The target is the molybdopterin synthase sulfur carrier subunit from Bacillales.

Target sequence: MQVNVLFFASMADRTGTSRWASTLPSSATIEDVKQMVIETFPHSAELLSICHVAVNQEYVKGNPVLQPLDEIAFFPPVSGG

Starting nanobody, numbered sequentially along its chain: QVQLQESGGGLVQAGGSLRLSCAASGTISTLFYMGWYRQAPGKERELVAGIFRNGFLVYADSVKSRFTISRDNAKNTVYLQMNSLKPEDTAVYYCAARLSPESLKRYWGQGTQVTVSS

This is the structural model for those sequences.
Amino acid sequence: MQVNVLFFASMADRTGTSRWASTLPSSATIEDVKQMVIETFPHSAELLSICHVAVNQEYVKGNPVLQPLDEIAFFPPVSGG
Amino acid sequence: QVQLQESGGGLVQAGGSLRLSCAASGTISTLFYMGWYRQAPGKERELVAGIFRNGFLVYADSVKSRFTISRDNAKNTVYLQMNSLKPEDTAVYYCAARLSPESLKRYWGQGTQVTVSS
């Protein structure tokens, strides 16, 4: 199945792109995507560990299973000063 | 401690094939991740292919249709079948491993040279 990964703010800097289309096995989860990002973009790995995650524009917690054509966004925490 | 031993590199003509092997030792459990990375002169080390303990695979786009990673679960050994080799594939190929999903530490092999002549 195909999913789209979006990298916001400093995650886009660390990966060198704001979008990454990925082909996953069926039943792949958010954690699987994170691990694939870690190995594909090693410079992003530490920042990824503190990112918030949204699936189809909704903030998620835990490790949901993904569906075909899901949009997964990784964005670093906003620092409120 | 994990030690990684690569083998199978060498000189091959364009269009040819090679099979790389990487055996892990010094661990009592199946590794979380094993993968192949390569570094050509003047370039950064880059992902080639990897396999996770749960069987999920990752490939660099540049090799996806030509290279196949596989694993012998019983021996913590991974293989990289490289077909349709191009001069651009010339690099030192490194095996890497991670012990757990919670750690970013990578163990690296010494590297094996792959040279593809035109």
């Amino acid at each position: 199945m195909q999913v789209n990964v979006l990298f916001f703010a400093s995650m886009a800097d660390r990966t060198g792109t704001s979008r990454w289309a990925s082909t996953l096995p069926s039943s792949a989860t958010i954690e699987d995507v994170k691990q694939m990002v870690i190995e594909t973009f090693p410079h992003s790995a530490e920042l990824l560990s503190i990112c918030h995650v949204a699936v189809n524009q909704e903030y998620v917690k835990g490790n949901p299973v993904l569906q075909p054509l899901d949009e997964i966004a990784f964005f670093p925490p906003v620092s409120g000063g | 401690q994990v030690q990684l031993q690569e083998s199978g590199g060498g000189l091959v003509q364009a269009g040819g094939s090679l099979r790389l092997s990487c055996a892990a030792s010094g661990t009592i459990s199946t590794l979380f991740y094993m993968g192949w990375y390569r570094q050509a002169p003047g370039k950064e080390r880059e992902l080639v292919a990897g396999i996770f303990r749960n069987g999920f695979l990752v490939y660099a786009d540049s090799v996806k249709s030509r290279f196949t990673i596989s694993r012998d679960n019983a021996k913590n050994t991974v293989y990289l079948q490289m077909n349709s080799l191009k001069p651009e594939d010339t690099a030192v190929y490194y095996c890497a491993a991670r012990l757990s999903p919670e750690s970013l530490k990578r163990y690296w092999g010494q590297g094996t040279q792959v040279t593809v002549s035109s």

All structures and outcomes described here were computed rather than measured, and real binding may differ.

## Variant 1: positions 32 and 33

The substitutions F32K and Y33H changed neighboring residues in the binder's CDR1, and the variant ranked far worse than the starting design, which remained the baseline. F32 had rested against target Q35, and Y33 against target E39. With both replaced, the nanobody could no longer be placed reliably on the target. The more polar side chains may have covered this helical surface poorly, although their separate effects were not resolved.

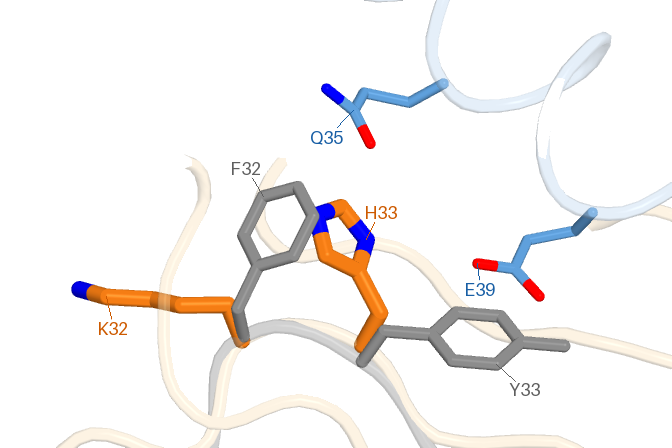
F32K and Y33H overlaid on the baseline pose, with old side chains in gray, new ones in orange, and target Q35 and E39 in blue. In every panel, a dashed line is a polar contact in that particular model; a bond that most other predictions lack is treated as absent in the text.

## Variant 2: positions 30 and 33

With T30S and Y33F in CDR1, the design scored about level with the baseline and was not kept. Neither threonine nor serine at position 30 made a stable target contact. F33 lay against target E39 as tyrosine had, suggesting that the hydroxyl was dispensable. Elsewhere, binder Y37 gained a hydrogen bond to the backbone of target E39, while binder N54 lost one to target D32.

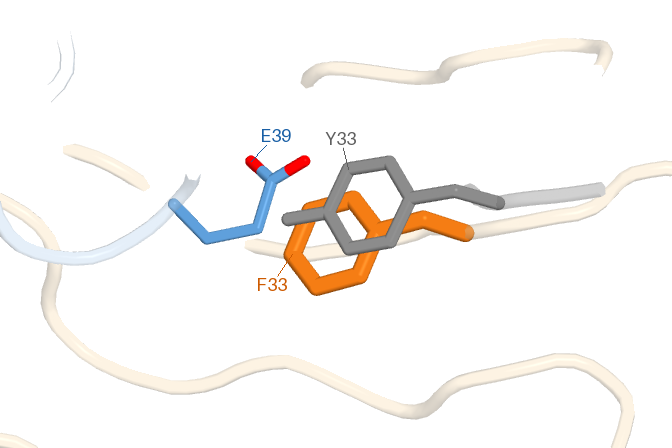
Y33F beside target E39.

## Variant 3: positions 52, 98 and 104

Combining F52W in CDR2 with R98K and L104N in CDR3 was computed to be strongly unfavorable. In the baseline, F52 covered target Q35, M36 and E39, and L104 lay against target I38, A45 and E46. Binder R98 formed a hydrogen bond with target Q35 and a salt bridge with E39. No dependable complex emerged for the variant. The larger ring, the altered cationic group and the loss of a hydrophobic side chain were all plausible causes.

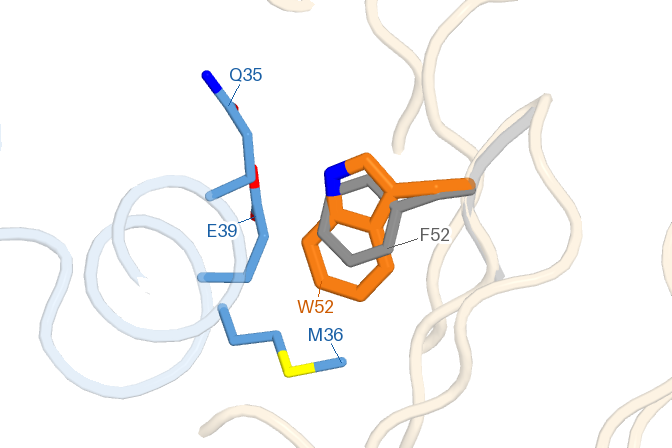
F52W overlaid on the baseline pose, with target Q35, M36 and E39.

## Variant 4: positions 33, 98 and 106

Y33M in CDR1 was joined by R98K and R106L in CDR3, and predicted affinity fell sharply. All three original residues converged on target E39, the tyrosine through packing and the arginines through salt bridges. R106 also donated a hydrogen bond to the backbone of target I38. Leucine can supply neither the charge nor the donor, which may partly explain why the binding mode became uncertain.

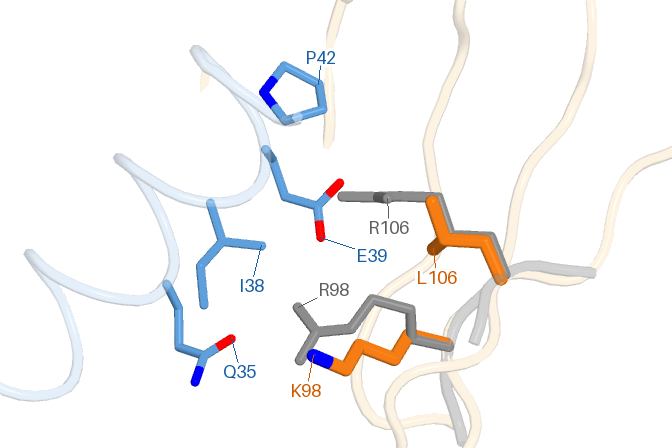
R98K and R106L overlaid on the baseline pose, with target Q35, I38, E39 and P42.

## Variant 5: position 56

The single CDR2 substitution F56L ranked better and became the new baseline. Phenylalanine had touched target P25, A28, D32 and M36; leucine retained P25, D32 and M36 but gave up A28. A smaller, branched hydrophobic side chain may have fitted more comfortably between the target's P25 loop and the adjacent helix. Touching more residues did not necessarily mean a better fit.

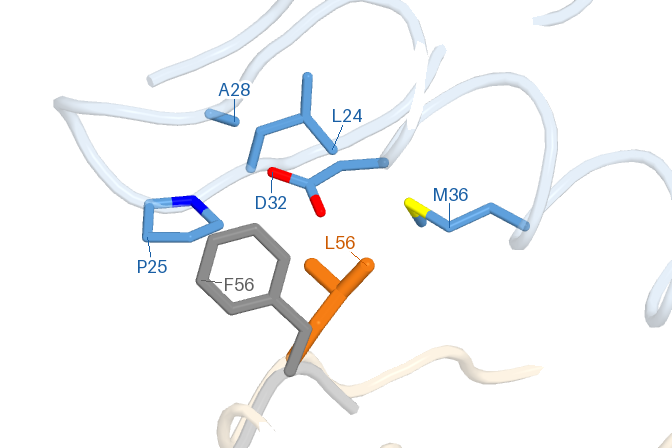
F56L among target L24, P25, A28, D32 and M36.

## Variant 6: position 98

R98Y, in CDR3, came out far behind the new baseline in the prediction. Arginine had linked target Q35 and E39 through a hydrogen bond and a salt bridge, whereas the tyrosine variant had no well-defined placement. Tyrosine can donate a hydrogen bond but carries no positive charge, so loss of the ion pair was a likely contributor.

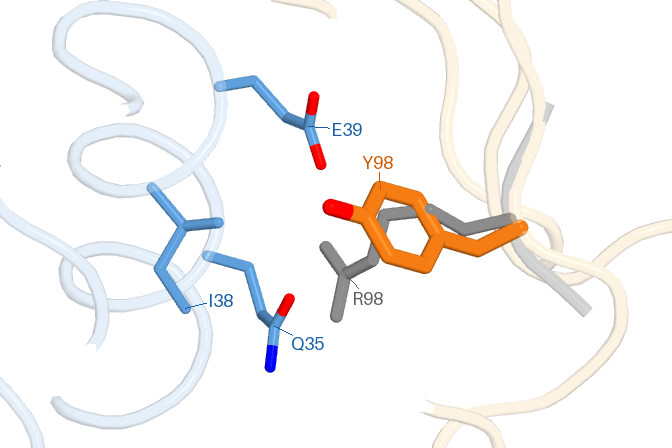
R98Y overlaid on the baseline pose, with target Q35, I38 and E39.

## Variant 7: position 58

V58L in CDR2 left predicted affinity essentially unchanged, and the baseline retained valine. Both side chains made contact with target M36. Methionine offers a flexible, nonpolar surface, which apparently accommodated the extra carbon without rewarding it in this background.

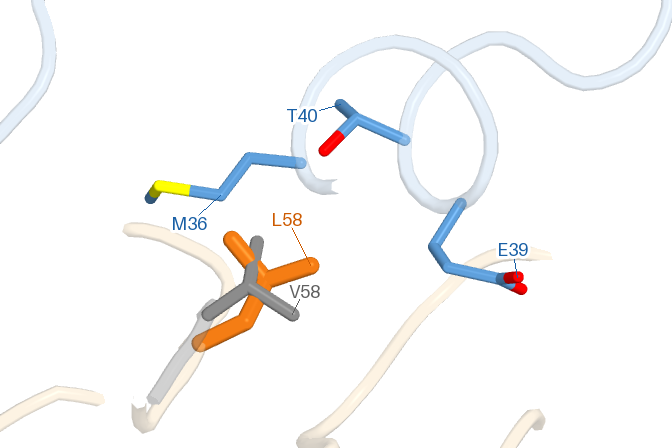
V58L near target M36, E39 and T40.

## Variant 8: positions 33, 52 and 106

This variant altered each CDR, through Y33L, F52H and R106L, and scored far below the baseline. The rings of Y33 and F52 had both met target E39, with F52 also reaching Q35, while R106 engaged the E39 carboxylate and the target backbone at I38. The variant could not be positioned with confidence. Aromatic packing and charge pairing around the same glutamate were changed together, so no single substitution could be blamed.

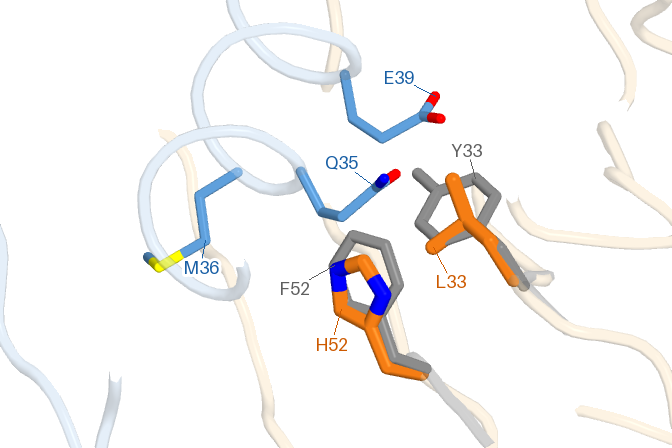
F52H and Y33L overlaid on the baseline pose, with target Q35, M36 and E39.

## Variant 9: position 106

When R106Q was made alone in CDR3, predicted affinity fell steeply. The arginine's salt bridge to target E39 and hydrogen bond to the I38 backbone gave way to a model with no reliable interface. Glutamine still has hydrogen-bond donors, but it is shorter and neutral. Polarity alone therefore seemed insufficient at this position.

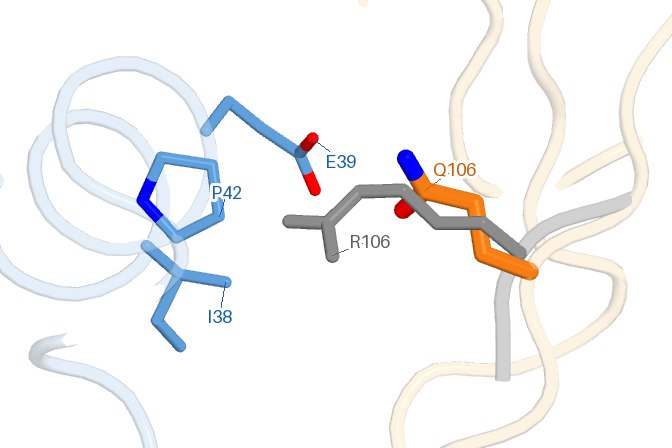
R106Q overlaid on the baseline pose, with target I38, E39 and P42.

## Variant 10: positions 33, 57 and 58

Y33F in CDR1, together with L57T and V58L in CDR2, came out ahead in the prediction, and all three entered the baseline. F33 preserved the packing against target E39, and L58 that against target M36. L57 had only grazed M36, and threonine made no persistent contact. Elsewhere in the binder, framework L47 now met target E39, and the backbone of P101 formed a hydrogen bond with target Q35.

Y33F and V58L had each appeared in a variant that made no appreciable difference. The benefit may have come from a small resettling of the interface under the combination, and could not be assigned to one substitution.

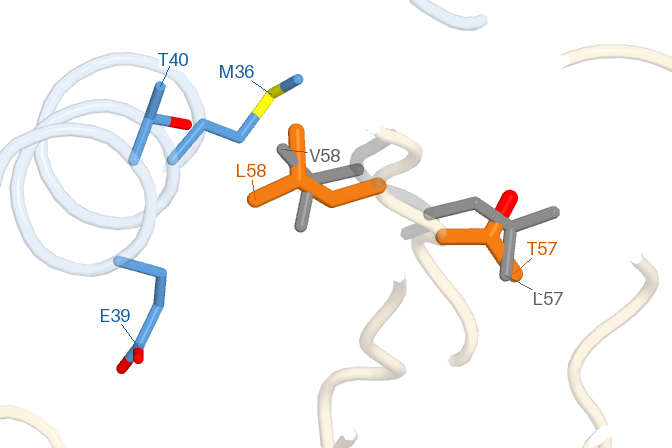
V58L and L57T with target M36, E39 and T40.

## Variant 11: positions 58 and 98

L58F in CDR2 and R98T in CDR3 together ranked far worse than the updated baseline. L58 had leaned on target M36, and R98 had engaged target Q35 and E39; the variant yielded no trustworthy arrangement of the two proteins. Short, neutral threonine could not replace the salt bridge, a probable cause given the result for R98Y. Whether the bulkier F58 added a penalty remained unknown.

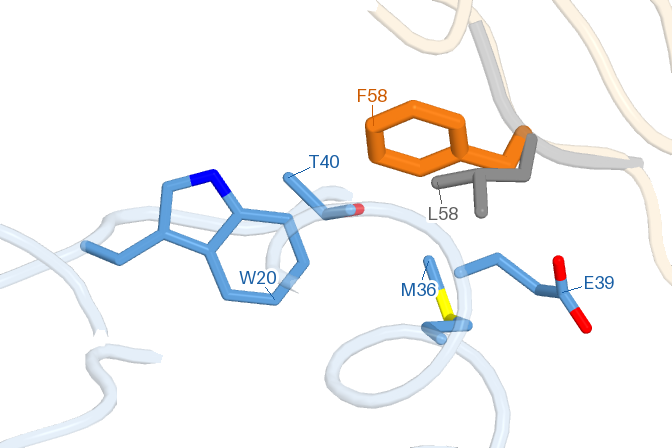
L58F overlaid on the baseline pose, with target W20, M36, E39 and T40.

## Variant 12: position 98

R98K, this time in isolation, was computed to be highly unfavorable. Lysine preserved the charge that had paired with target E39, yet the model no longer settled on a binding mode. Arginine's flat guanidinium group reaches farther and donates hydrogen bonds across a wider span than lysine's amine. That geometry was probably what allowed one side chain to hold target Q35 and E39 at once.

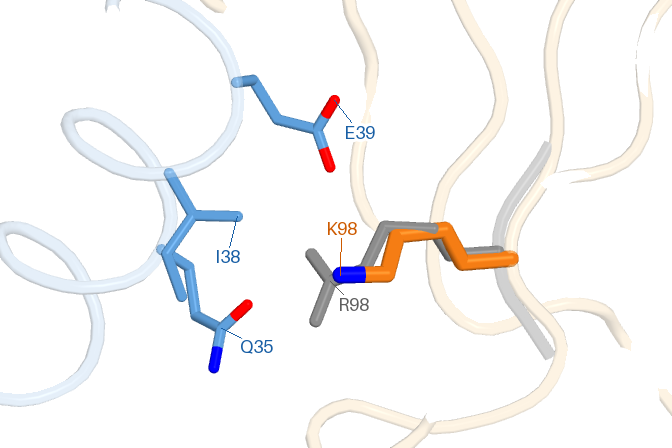
R98K overlaid on the baseline pose, with target Q35, I38 and E39.

## Variant 13: positions 56 and 58

The CDR2 pair L56H and L58Q scored far below the baseline. Both leucines had contacted target M36, with L56 extending to target P25 and D32. After substitution, the nanobody's position was too uncertain to assign contacts. Polar groups are costly to bury without hydrogen-bonding partners, so either replacement, or both, may have been poorly matched to the surface around the methionine.

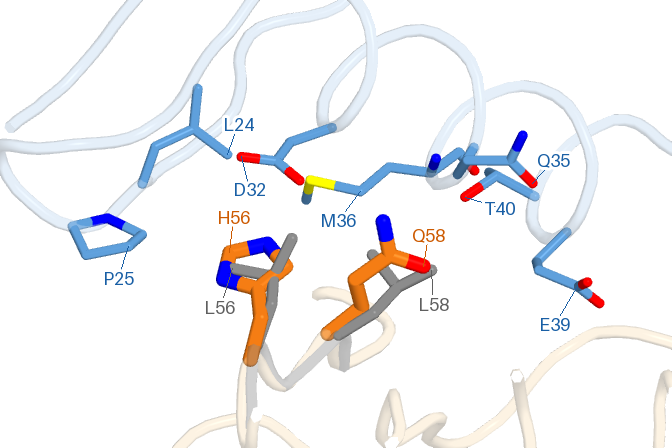
L56H and L58Q overlaid on the baseline pose, with target L24, P25, D32, Q35, M36, E39 and T40.

## Variant 14: positions 30 and 57

T30S in CDR1 was paired with T57L, which restored the original CDR2 leucine. Predicted affinity rose, and both substitutions were carried forward. Neither position held a consistent target contact before or after, although neighboring binder L58 gained packing against target E39. An indirect effect on loop shape was possible, but the contacts did not explain the gain or reveal which substitution produced it.

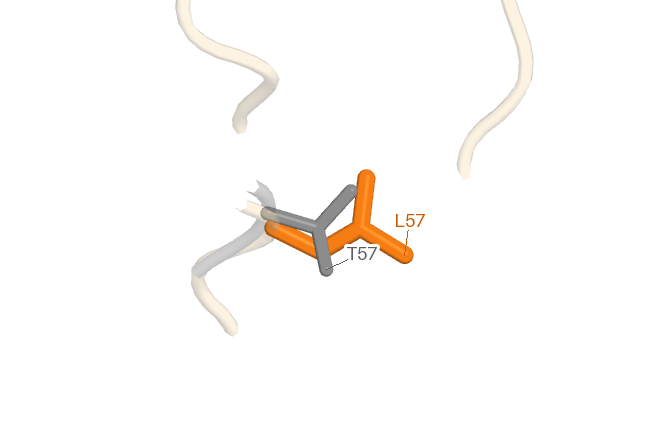
T57L, with no target residue near enough to be drawn.

## Variant 15: positions 33 and 98

The CDR1 reversion F33Y, combined with R98K in CDR3, came out far behind this baseline in the prediction. F33 had packed against target E39 while R98 bridged target Q35 and E39, and no credible complex was obtained after the change. Since tyrosine had been accommodated in earlier baselines and R98K alone had been very costly, lysine was the likelier cause.

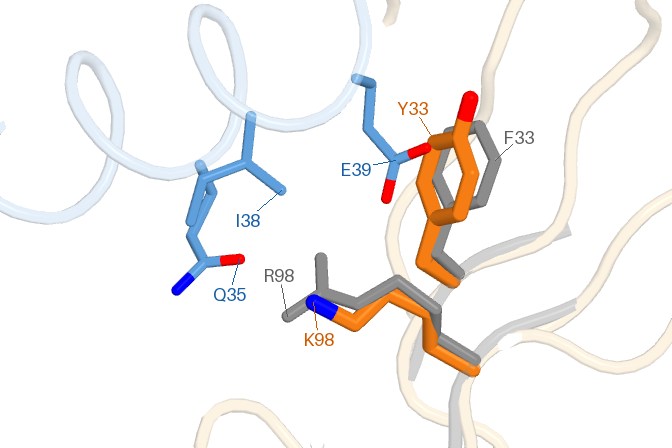
R98K and F33Y overlaid on the baseline pose, with target Q35, I38 and E39.

## Variant 16: position 106

With R106V in CDR3, the design ranked far worse. In this baseline the arginine lay against target P42, in addition to its bonds with E39 and the I38 backbone. The valine variant found no convincing orientation on the target. A small hydrocarbon side chain might suit a proline neighbor, but it probably lacked the reach, and it could make neither polar interaction.

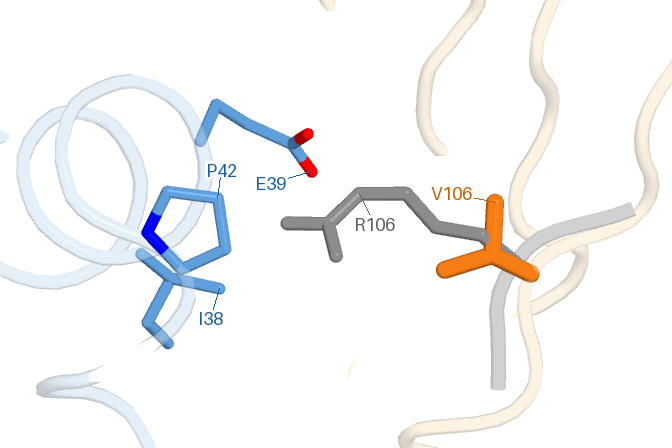
R106V overlaid on the baseline pose, with target I38, E39 and P42.

## Variant 17: positions 33, 56 and 58

F33N in CDR1, with L56D and L58Y in CDR2, produced a large fall in predicted affinity. F33 had contacted target E39, L56 had covered target P25, D32 and M36, and L58 had spanned target M36 and E39. The new interface could not be modelled reliably. Aspartate may have been repelled by target D32, but losing the ring at position 33 or crowding position 58 could also have contributed.

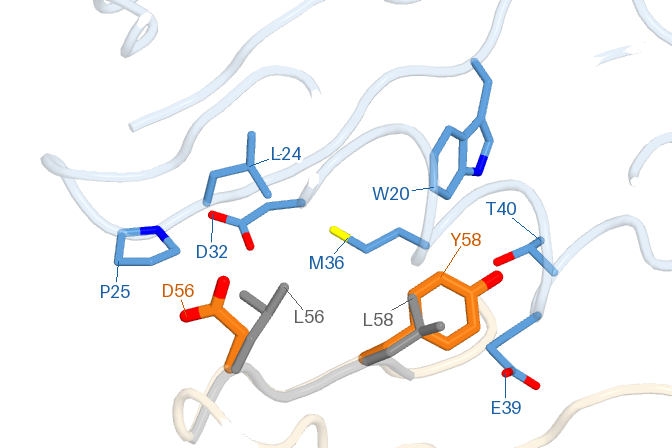
L56D and L58Y overlaid on the baseline pose, with target W20, L24, P25, D32, M36, E39 and T40.

## The resulting design

Variant 14 was the best design overall and ranked far better than the starting nanobody, from which it differed by T30S, Y33F, F56L and V58L. Its interface was predicted with moderate confidence.

Final sequence: QVQLQESGGGLVQAGGSLRLSCAASGTISSLFFMGWYRQAPGKERELVAGIFRNGLLLYADSVKSRFTISRDNAKNTVYLQMNSLKPEDTAVYYCAARLSPESLKRYWGQGTQVTVSS

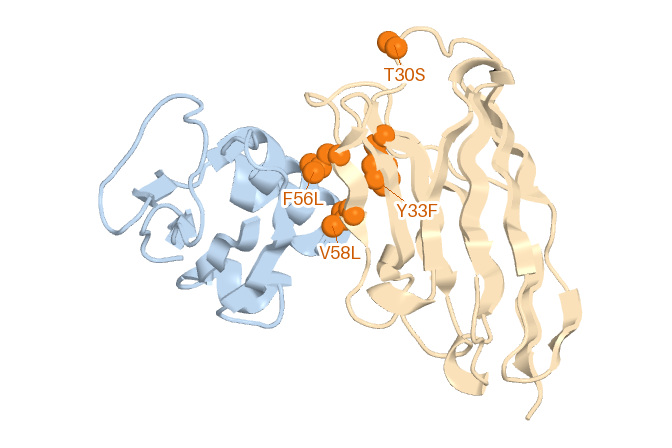
The final complex, with the target in pale blue, the binder in pale orange, and side chains that differ from the start as orange spheres.

The predictions favored a binder organized around target E39, with arginines at binder positions 98 and 106. Each paired with that glutamate while making a further hydrogen bond, R98 to target Q35 and R106 to the backbone of target I38. Around them, aromatic rings at binder positions 32, 33 and 52 covered the helix from Q35 to E39, with either phenylalanine or tyrosine accommodated at 33.

Beside target M36, the favored designs carried aliphatic side chains: leucine was preferred to phenylalanine at binder position 56, and leucine or valine served at 58. Binder L104 packed against target I38, A45 and E46, although it was never varied alone. Further modelled support came from unvaried binder residues, with Y37, E44 and N54 hydrogen-bonded to target E39, H43 and D32, respectively, and L47 against target E39 and T40.

The change most clearly disfavored was replacing either arginine, even with lysine at position 98. Polar or charged residues in place of the aromatic and leucine contacts also fared badly, though only combinations were tested. Overall, the predictions favored keeping both arginines and making modest adjustments to the hydrophobic packing around them.